Student: The target is a nucleic acid-binding protein from Leptolyngbya.

Target sequence: MIIVSNTTPLSELAKIDRLDLLHSLFTTILIPPAVYAELTTGDHPATIAIPVATWIETRSMNQVERIEQLLQSPGLDRGECAAIALAEELKADRLLMDERAGRKLAQTLGLPTIGTIGILLLAKEEGIVSEITPLLNDLIDHGTWISPAFYQQVLQMAGEK

Starting nanobody, numbered sequentially along the chain: EVQLVESGGGLVQAGGSLRLFCAASGFRFNLYGMAWLRQAPGKRREWVADIDAFVDTNYADSVKDRFTISRDNAKNTVSLQMNSLKPEDTAIYFCARGSYPLIQGGLILESPYAYWGQGTQVTVSS

Predicted structure:
Amino acid sequence: MIIVSNTTPLSELAKIDRLDLLHSLFTTILIPPAVYAELTTGDHPATIAIPVATWIETRSMNQVERIEQLLQSPGLDRGECAAIALAEELKADRLLMDERAGRKLAQTLGLPTIGTIGILLLAKEEGIVSEITPLLNDLIDHGTWISPAFYQQVLQMAGEK
Amino acid sequence: EVQLVESGGGLVQAGGSLRLFCAASGFRFNLYGMAWLRQAPGKRREWVADIDAFVDTNYADSVKDRFTISRDNAKNTVSLQMNSLKPEDTAIYFCARGSYPLIQGGLILESPYAYWGQGTQVTVSS
């Protein structure tokens, strides 16, 4: 199983100190150098957590021109395009990505995606966590916006309402 | 186990409409992406449309704006509304469940973890 991640799912889980969920679900996560740079620049929990997570591996890609081609798509930044390009080159089984424009592009390329909320639901389905409600609330407490309607939908999907 | 049962097929004149249904059982339906595929005589099975657990939809270019996929999580059904039917739409239509739960942006249909129904025949006459 080849798993590639963009920045946002890793930074979101780092904010609530639950990067461990990704290790338990997927064992190894691959990221492009551009994503590593985004995660380790600035002042946030990922700058501490990512370098010590030895199961998160930086992987260079052979087709650097592909990133520039993907940057032609509106609404994407370099980190998103690097993650998509790496996932495409490796024929990844999953691309971890939250951004809608990036997921739409990945979809047209046949790259299956899962976002942060999907990761929480999967962790419960696999028995790694017993409830996702506290994790959702921690994300909200650390600044993640979730509409009230979507919050209720997610709890229903989890069987926690 | 996992069972997918298609219905709603039949004979229709070009320009007509049909609605296909797929009844699903044996798994947690609301966590899985679902798809419709079709196979015309002498052709390979081709993807038509899919819908993920978060109700995001995708369509093949050949059916876009004519077909609508939807799901009813309360009844464990997925449906395909087919309008403006053409003779080229003649095929056996299969309902499929994705291999893994909670995939967004498309389905993974990977044997042995993906499931298909037996199909329902749609015939569009000129």
């Amino acid at each position: 199983m080849i798993i590639v991640s963009n920045t946002t799912p890793l930074s979101e889980l780092a904010k609530i100190d639950r990067l461990d969920l990704l290790h338990s679900l997927f064992t190894t996560i691959l990221i492009p150098p551009a994503v590593y740079a985004e995660l380790t620049t600035g002042d946030h929990p990922a700058t501490i957590a990512i370098p010590v997570a030895t199961w998160i591996e930086t992987r260079s890609m052979n087709q650097v021109e592909r990133i520039e081609q993907l940057l032609q798509s509106p609404g994407l930044d370099r980190g998103e395009c690097a993650a998509i390009a790496l996932a495409e080159e490796l024929k990844a089984d999953r691309l971890l990505m939250d951004e809608r424009a990036g997921r739409k592009l990945a979809q047209t390329l046949g790259l299956p995606t899962i976002g942060t909320i999907g990761i929480l639901l999967l962790a419960k389905e696999e028995g790694i966590v017993s409830e996702i409600t506290p994790l959702l609330n921690d994300l909200i407490d650390h600044g993640t916006w979730i509409s009230p309607a979507f919050y209720q939908q997610v709890l229903q999907m989890a069987g926690e309402k | 186990e996992v069972q997918l049962v298609e219905s709603g097929g039949g004979l229709v004149q070009a320009g007509g409409s049909l609605r296909l249904f797929c009844a699903a059982s044996g798994f947690r339906f609301n966590l899985y992406g679902m798809a419709w595929l079709r196979q015309a005589p002498g052709k390979r099975r081709e993807w038509v449309a899919d819908i993920d657990a978060f109700v995001d939809t995708n369509y093949a270019d050949s059916v876009k704006d004519r077909f609508t996929i939807s799901r009813d999580n309360a009844k464990n059904t997925v449906s395909l509304q087919m309008n403006s039917l053409k003779p080229e739409d003649t095929a056996i239509y299969f309902c499929a469940r994705g291999s893994y739960p909670l995939i967004q942006g498309g389905l993974i249909l990977e044997s042995p973890y993906a499931y298909w129904g037996q199909g329902t025949q749609v015939t569009v006459s000129s």

Tutor: All structures and binding outcomes here are predictions, with no experimental measurements behind them.

Student: What does Q104L do in the binder's CDR3?

Tutor: It is predicted to impair binding, so the start remains the incumbent, our best design so far. Q104 hydrogen-bonds through its backbone to target T113 and through its side chain to the backbone of target G115. Leucine's side chain cannot hydrogen-bond, which may be why the mutant has no reliable placement.

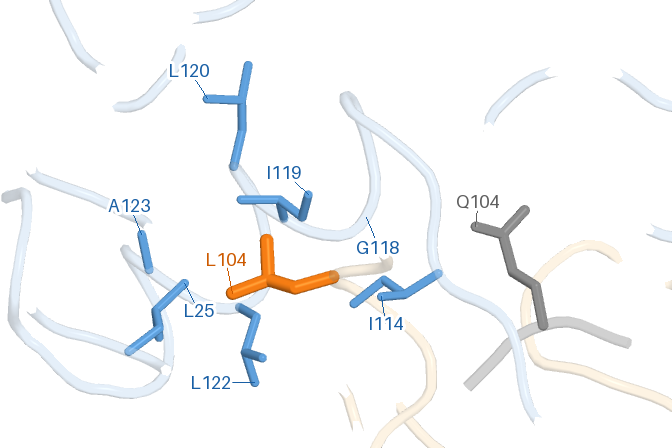
Q104L is overlaid on the earlier pose, with the old side chain gray, the new one orange and target residues including I114, G118 and I119 blue. The close-ups each come from a single predicted structure, whose polar contacts are dashed; the text follows the consensus of the predictions, so the two can differ.

Student: And G105Y with P112F, both in CDR3?

Tutor: The pair is computed to be favorable and becomes the incumbent. Binder G105 only grazes the target, and binder P112 has no consistent contact. Now Y105 rests against target R103 and Q107, and F112 against target G110 and P112, although binder I108 leaves target P112. The rings probably cover more surface, but neither can take the credit alone.

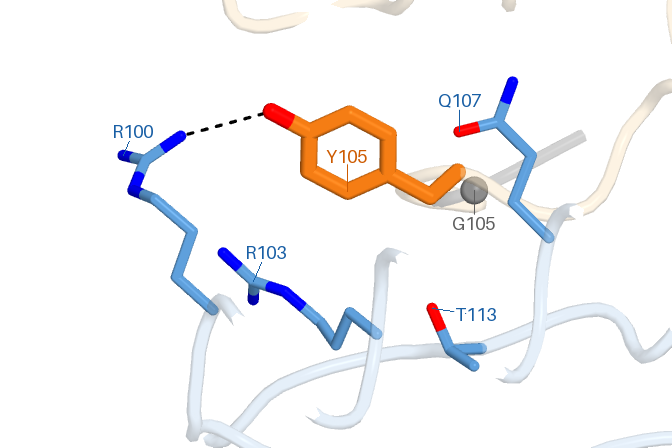
G105Y is shown with target R100, R103, Q107 and T113.

Student: What about adding L102S and G106F in CDR3?

Tutor: They are predicted to be very harmful. In the incumbent, L102 lies against target L121 and L122, while G106 skims the region around target Q107. The mutant cannot be placed with confidence. Lost hydrophobic contact, crowding by phenylalanine, or both could be responsible.

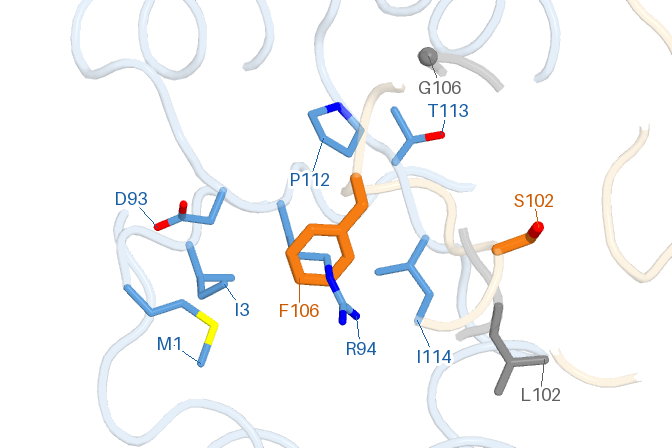
L102S and G106F are overlaid on the earlier pose, with target residues including R94, P112, T113 and I114.

Student: How does L102F fare?

Tutor: It is computed to be unfavorable. Phenylalanine keeps leucine's partners, target L121 and L122, and adds M157. Elsewhere, binder F112 gains target L111, while binder N58 stops packing against target Q107. The larger ring may shift the fit.

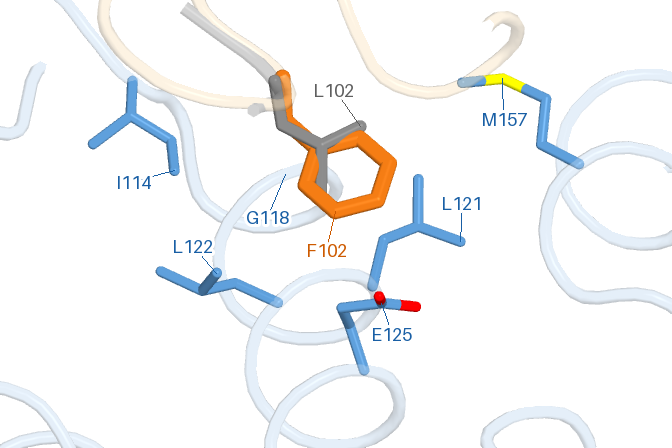
L102F appears with target L121, L122 and M157.

Student: And L102A?

Tutor: This is predicted to impair binding severely, and no dependable bound arrangement emerges. Alanine is probably too short to reach target L121 and L122 as leucine does.

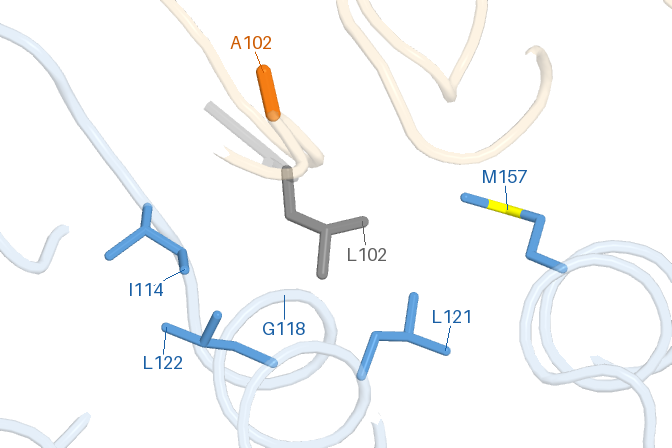
L102A is drawn with target G118, L121 and L122.

Student: What happens with A53V in CDR2 plus Y105L?

Tutor: The combination is predicted to be harmful. V53 settles against target M157, which alanine only brushes. However, L105 retains just a trace of tyrosine's contact with target Q107 and none with R103, and binder N58 loses its packing there against Q107. These losses may outweigh the gain.

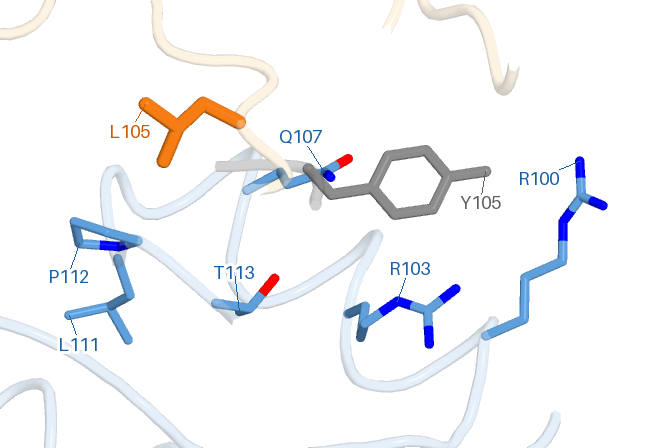
Y105L is shown with target R103, Q107 and P112.

Student: What about V55G in CDR2?

Tutor: It is predicted to improve binding and joins the incumbent. Valine and glycine both hardly touch target Q153, but the backbone of neighboring binder F54 now hydrogen-bonds to it. Binder I103 also gains target T113. Glycine plausibly lets the loop adopt a better-fitting shape.

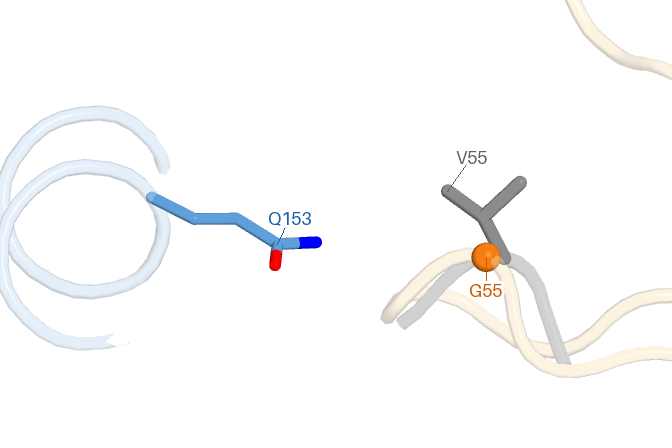
V55G appears beside target Q153.

Student: And L102K?

Tutor: That mutation is computed to be strongly unfavorable, and the mutant's position on the target is uncertain. Lysine would put a charge where leucine meets target L121 and L122, a hydrophobic patch that presumably cannot compensate for stripping away its water.

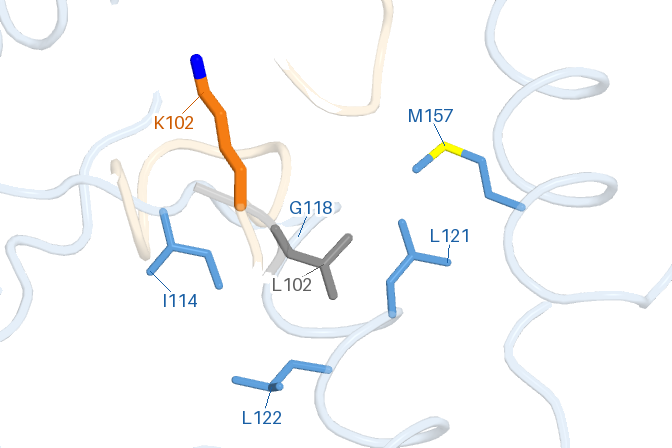
L102K is overlaid on the earlier pose near target G118, L121 and L122.

Student: What does F112L do?

Tutor: It is predicted to impair binding. Phenylalanine spans target G110 and P112, whereas leucine reaches only the proline, and binder I103 loses target T113. A broad ring seems to cover this target loop better.

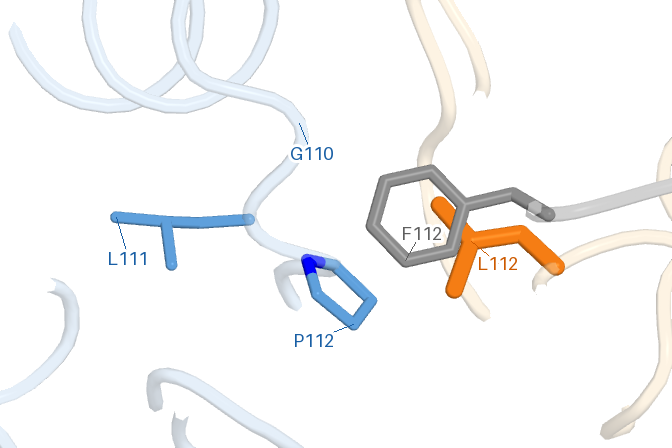
F112L is drawn with target G110, L111 and P112.

Student: How about I103A in CDR3?

Tutor: This one is predicted to be harmful. Isoleucine nestles against target R94, P112 and T113, which alanine scarcely reaches. A new hydrogen bond from the backbone of binder P101 to target R94 apparently does not repay the lost packing.

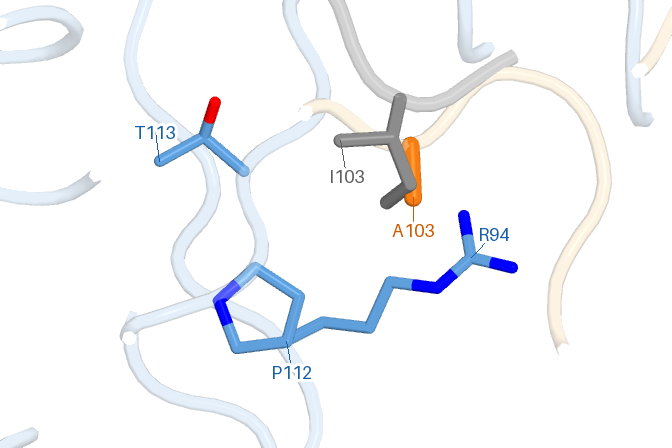
I103A is shown with target R94, P112 and T113.

Student: And N58L in CDR2?

Tutor: The swap is computed to be unfavorable. Both residues lie against target Q107, so the contacts do not explain it. Asparagine's amide may simply suit this polar neighbor better.

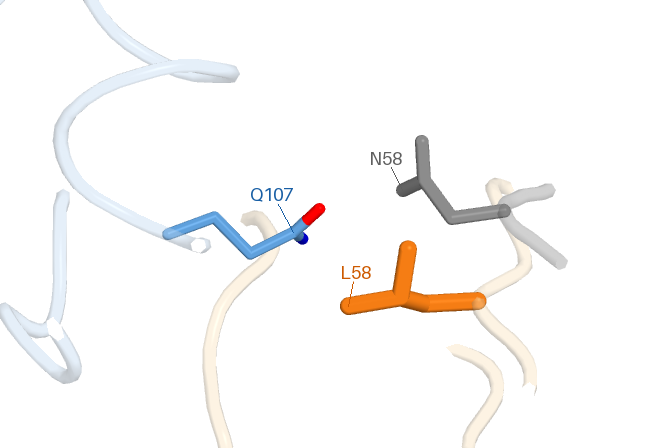
N58L appears beside target Q107.

Student: What comes of A53L with L102G?

Tutor: Together they are predicted to impair binding greatly. L53 turns alanine's faint contact with target M157 into packing, and binder N30 also gains M157. But G102 gives up target L121 and L122, merely grazing I114 and G118, and binder L109 loses target G110. Given L102A, losing leucine is the likelier cause, though this mutant does not isolate it.

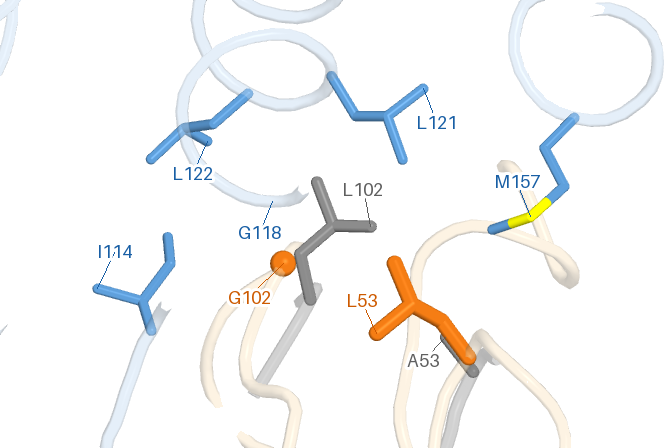
A53L and L102G are drawn with target I114, G118, L121, L122 and M157.

Student: And L31W in CDR1 with N58Y?

Tutor: This pair is computed to be highly unfavorable. The incumbent's L31 rests on target E125 and its N58 on target Q107, while the mutant has no trustworthy placement. Either bulky ring might crowd its site, and their effects cannot be separated.

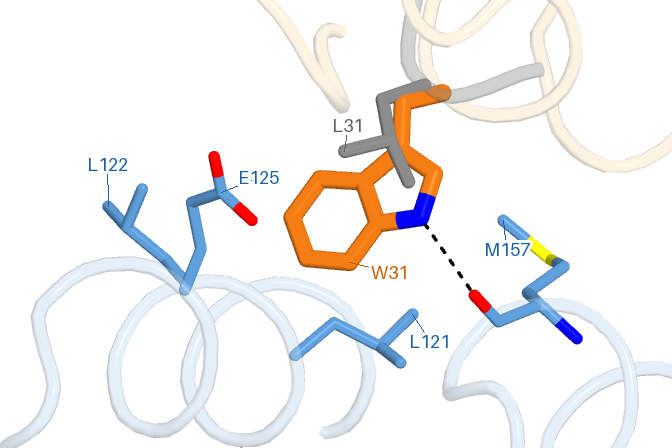
L31W is shown with target L121, L122, E125 and M157.

Student: What about G106H?

Tutor: It is predicted to be harmful. Glycine's backbone hydrogen bond to target Q107 gives way to histidine packing against that residue, and binder L109 loses target G110. A side chain here may disturb the backbone's approach.

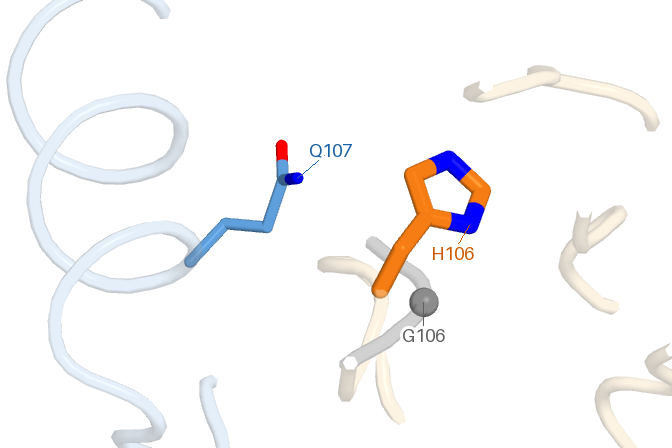
G106H appears beside target Q107.

Student: How does G55N compare?

Tutor: Asparagine is computed to be unfavorable. Like glycine, it only brushes target Q153, but binder L109 loses target G110. The local contacts offer no explanation, although glycine outranking both valine and asparagine suggests that backbone freedom matters.

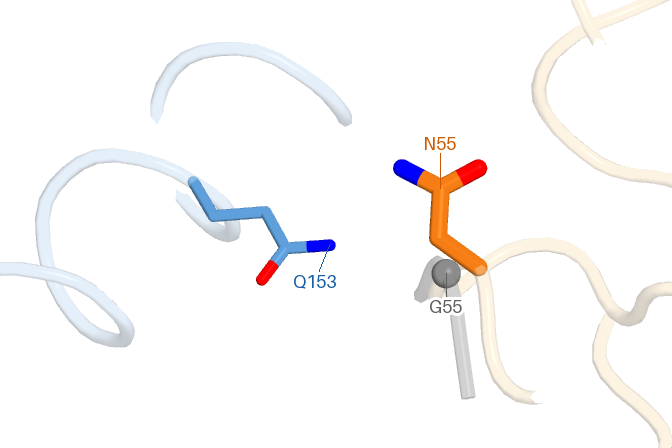
G55N is drawn with target Q153.

Student: And N58D?

Tutor: The mutation is predicted to impair binding. Aspartate hydrogen-bonds to target Q107 where asparagine packs, and the backbone of binder P101 gains a bond to target R94, but binder I103 loses target T113. Added hydrogen bonds guarantee nothing, and partly burying a charge may cost more than they return.

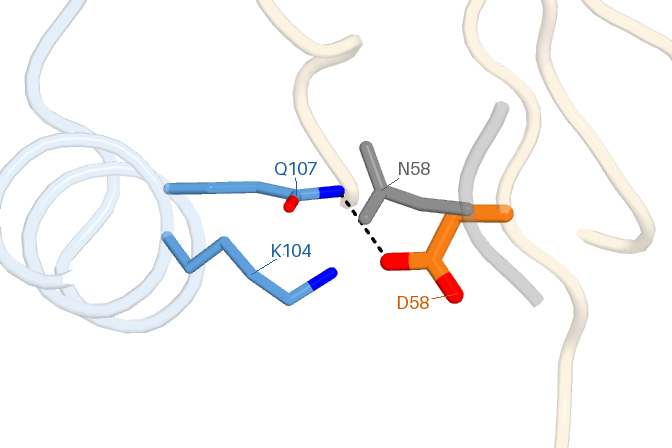
N58D is shown with target K104 and Q107.

Student: What does Q104S do?

Tutor: It is predicted to be helpful, giving a new incumbent. Serine keeps the backbone-to-backbone hydrogen bond with target T113 but drops glutamine's hydrogen bond and packing with target R103. Binder R28 gains a bond to the backbone of target M157, binder L31 meets that methionine, and binder F54 reaches target G118. Meanwhile, binder I103 and L109 lose target T113 and G110, respectively. A smaller residue that stays polar, unlike leucine, may let the binder settle better.

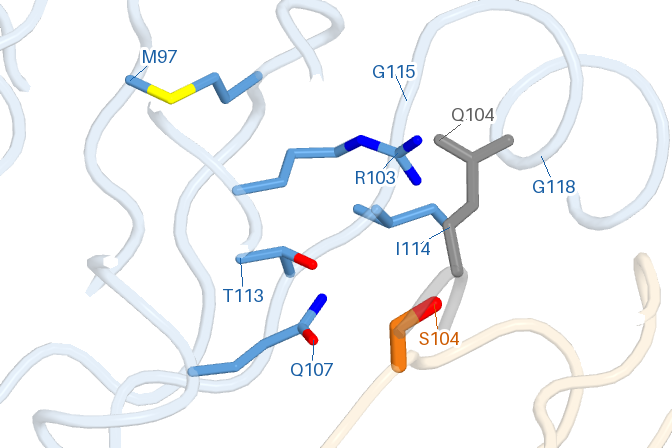
Q104S appears with target R103, T113, G115 and G118.

Student: Which design is best overall?

Tutor: The one carrying V55G, Q104S, G105Y and P112F. It is predicted to bind far better than the start, with a confidently modelled interface.

Its sequence is: EVQLVESGGGLVQAGGSLRLFCAASGFRFNLYGMAWLRQAPGKRREWVADIDAFGDTNYADSVKDRFTISRDNAKNTVSLQMNSLKPEDTAIYFCARGSYPLISYGLILESFYAYWGQGTQVTVSS

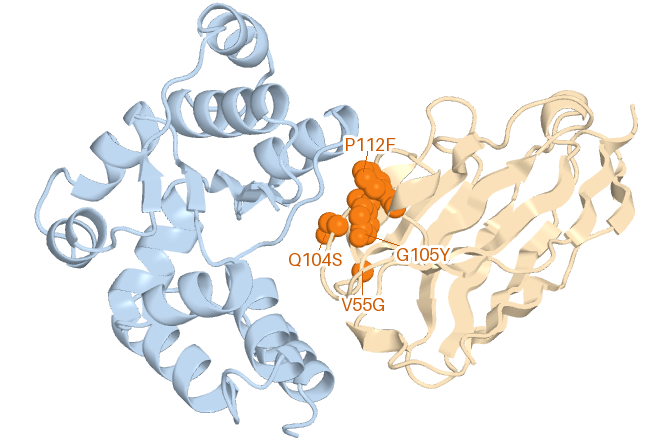
The whole final complex shows the target in pale blue and the binder in pale orange, with side chains that differ from the start as orange spheres.

Student: So what does this target want from a binder?

Tutor: The predictions favor hydrophobic side chains on its helical patch. Binder L102 meets target L121 and L122, and leucine outranks every replacement tried. Binder F54, never varied, covers target I117, G118, L121, F150 and M157. Nearby, binder L31 lies against target E125 and M157, and binder R28 forms a salt bridge with that glutamate.

Around target P112, they favor isoleucine at binder 103, aromatic rings at 105 and 112, and a small polar serine at 104, whose backbone pairs with target T113. Binder Y100 and I103 also lean on target R94.

In CDR2, they favor a neutral amide at 58, which in the final model hydrogen-bonds to target K104 and Q107, while binder D56 forms salt bridges with target R100 and K104. Glycine is preferred at binder 55 and 106.

Above all, the predictions disfavor a tiny or charged residue at binder 102. They also argue against phenylalanine there, leucine at 104, leucine or aspartate at 58, trimming 103 or 112, and placing large rings at 31 and 58 together.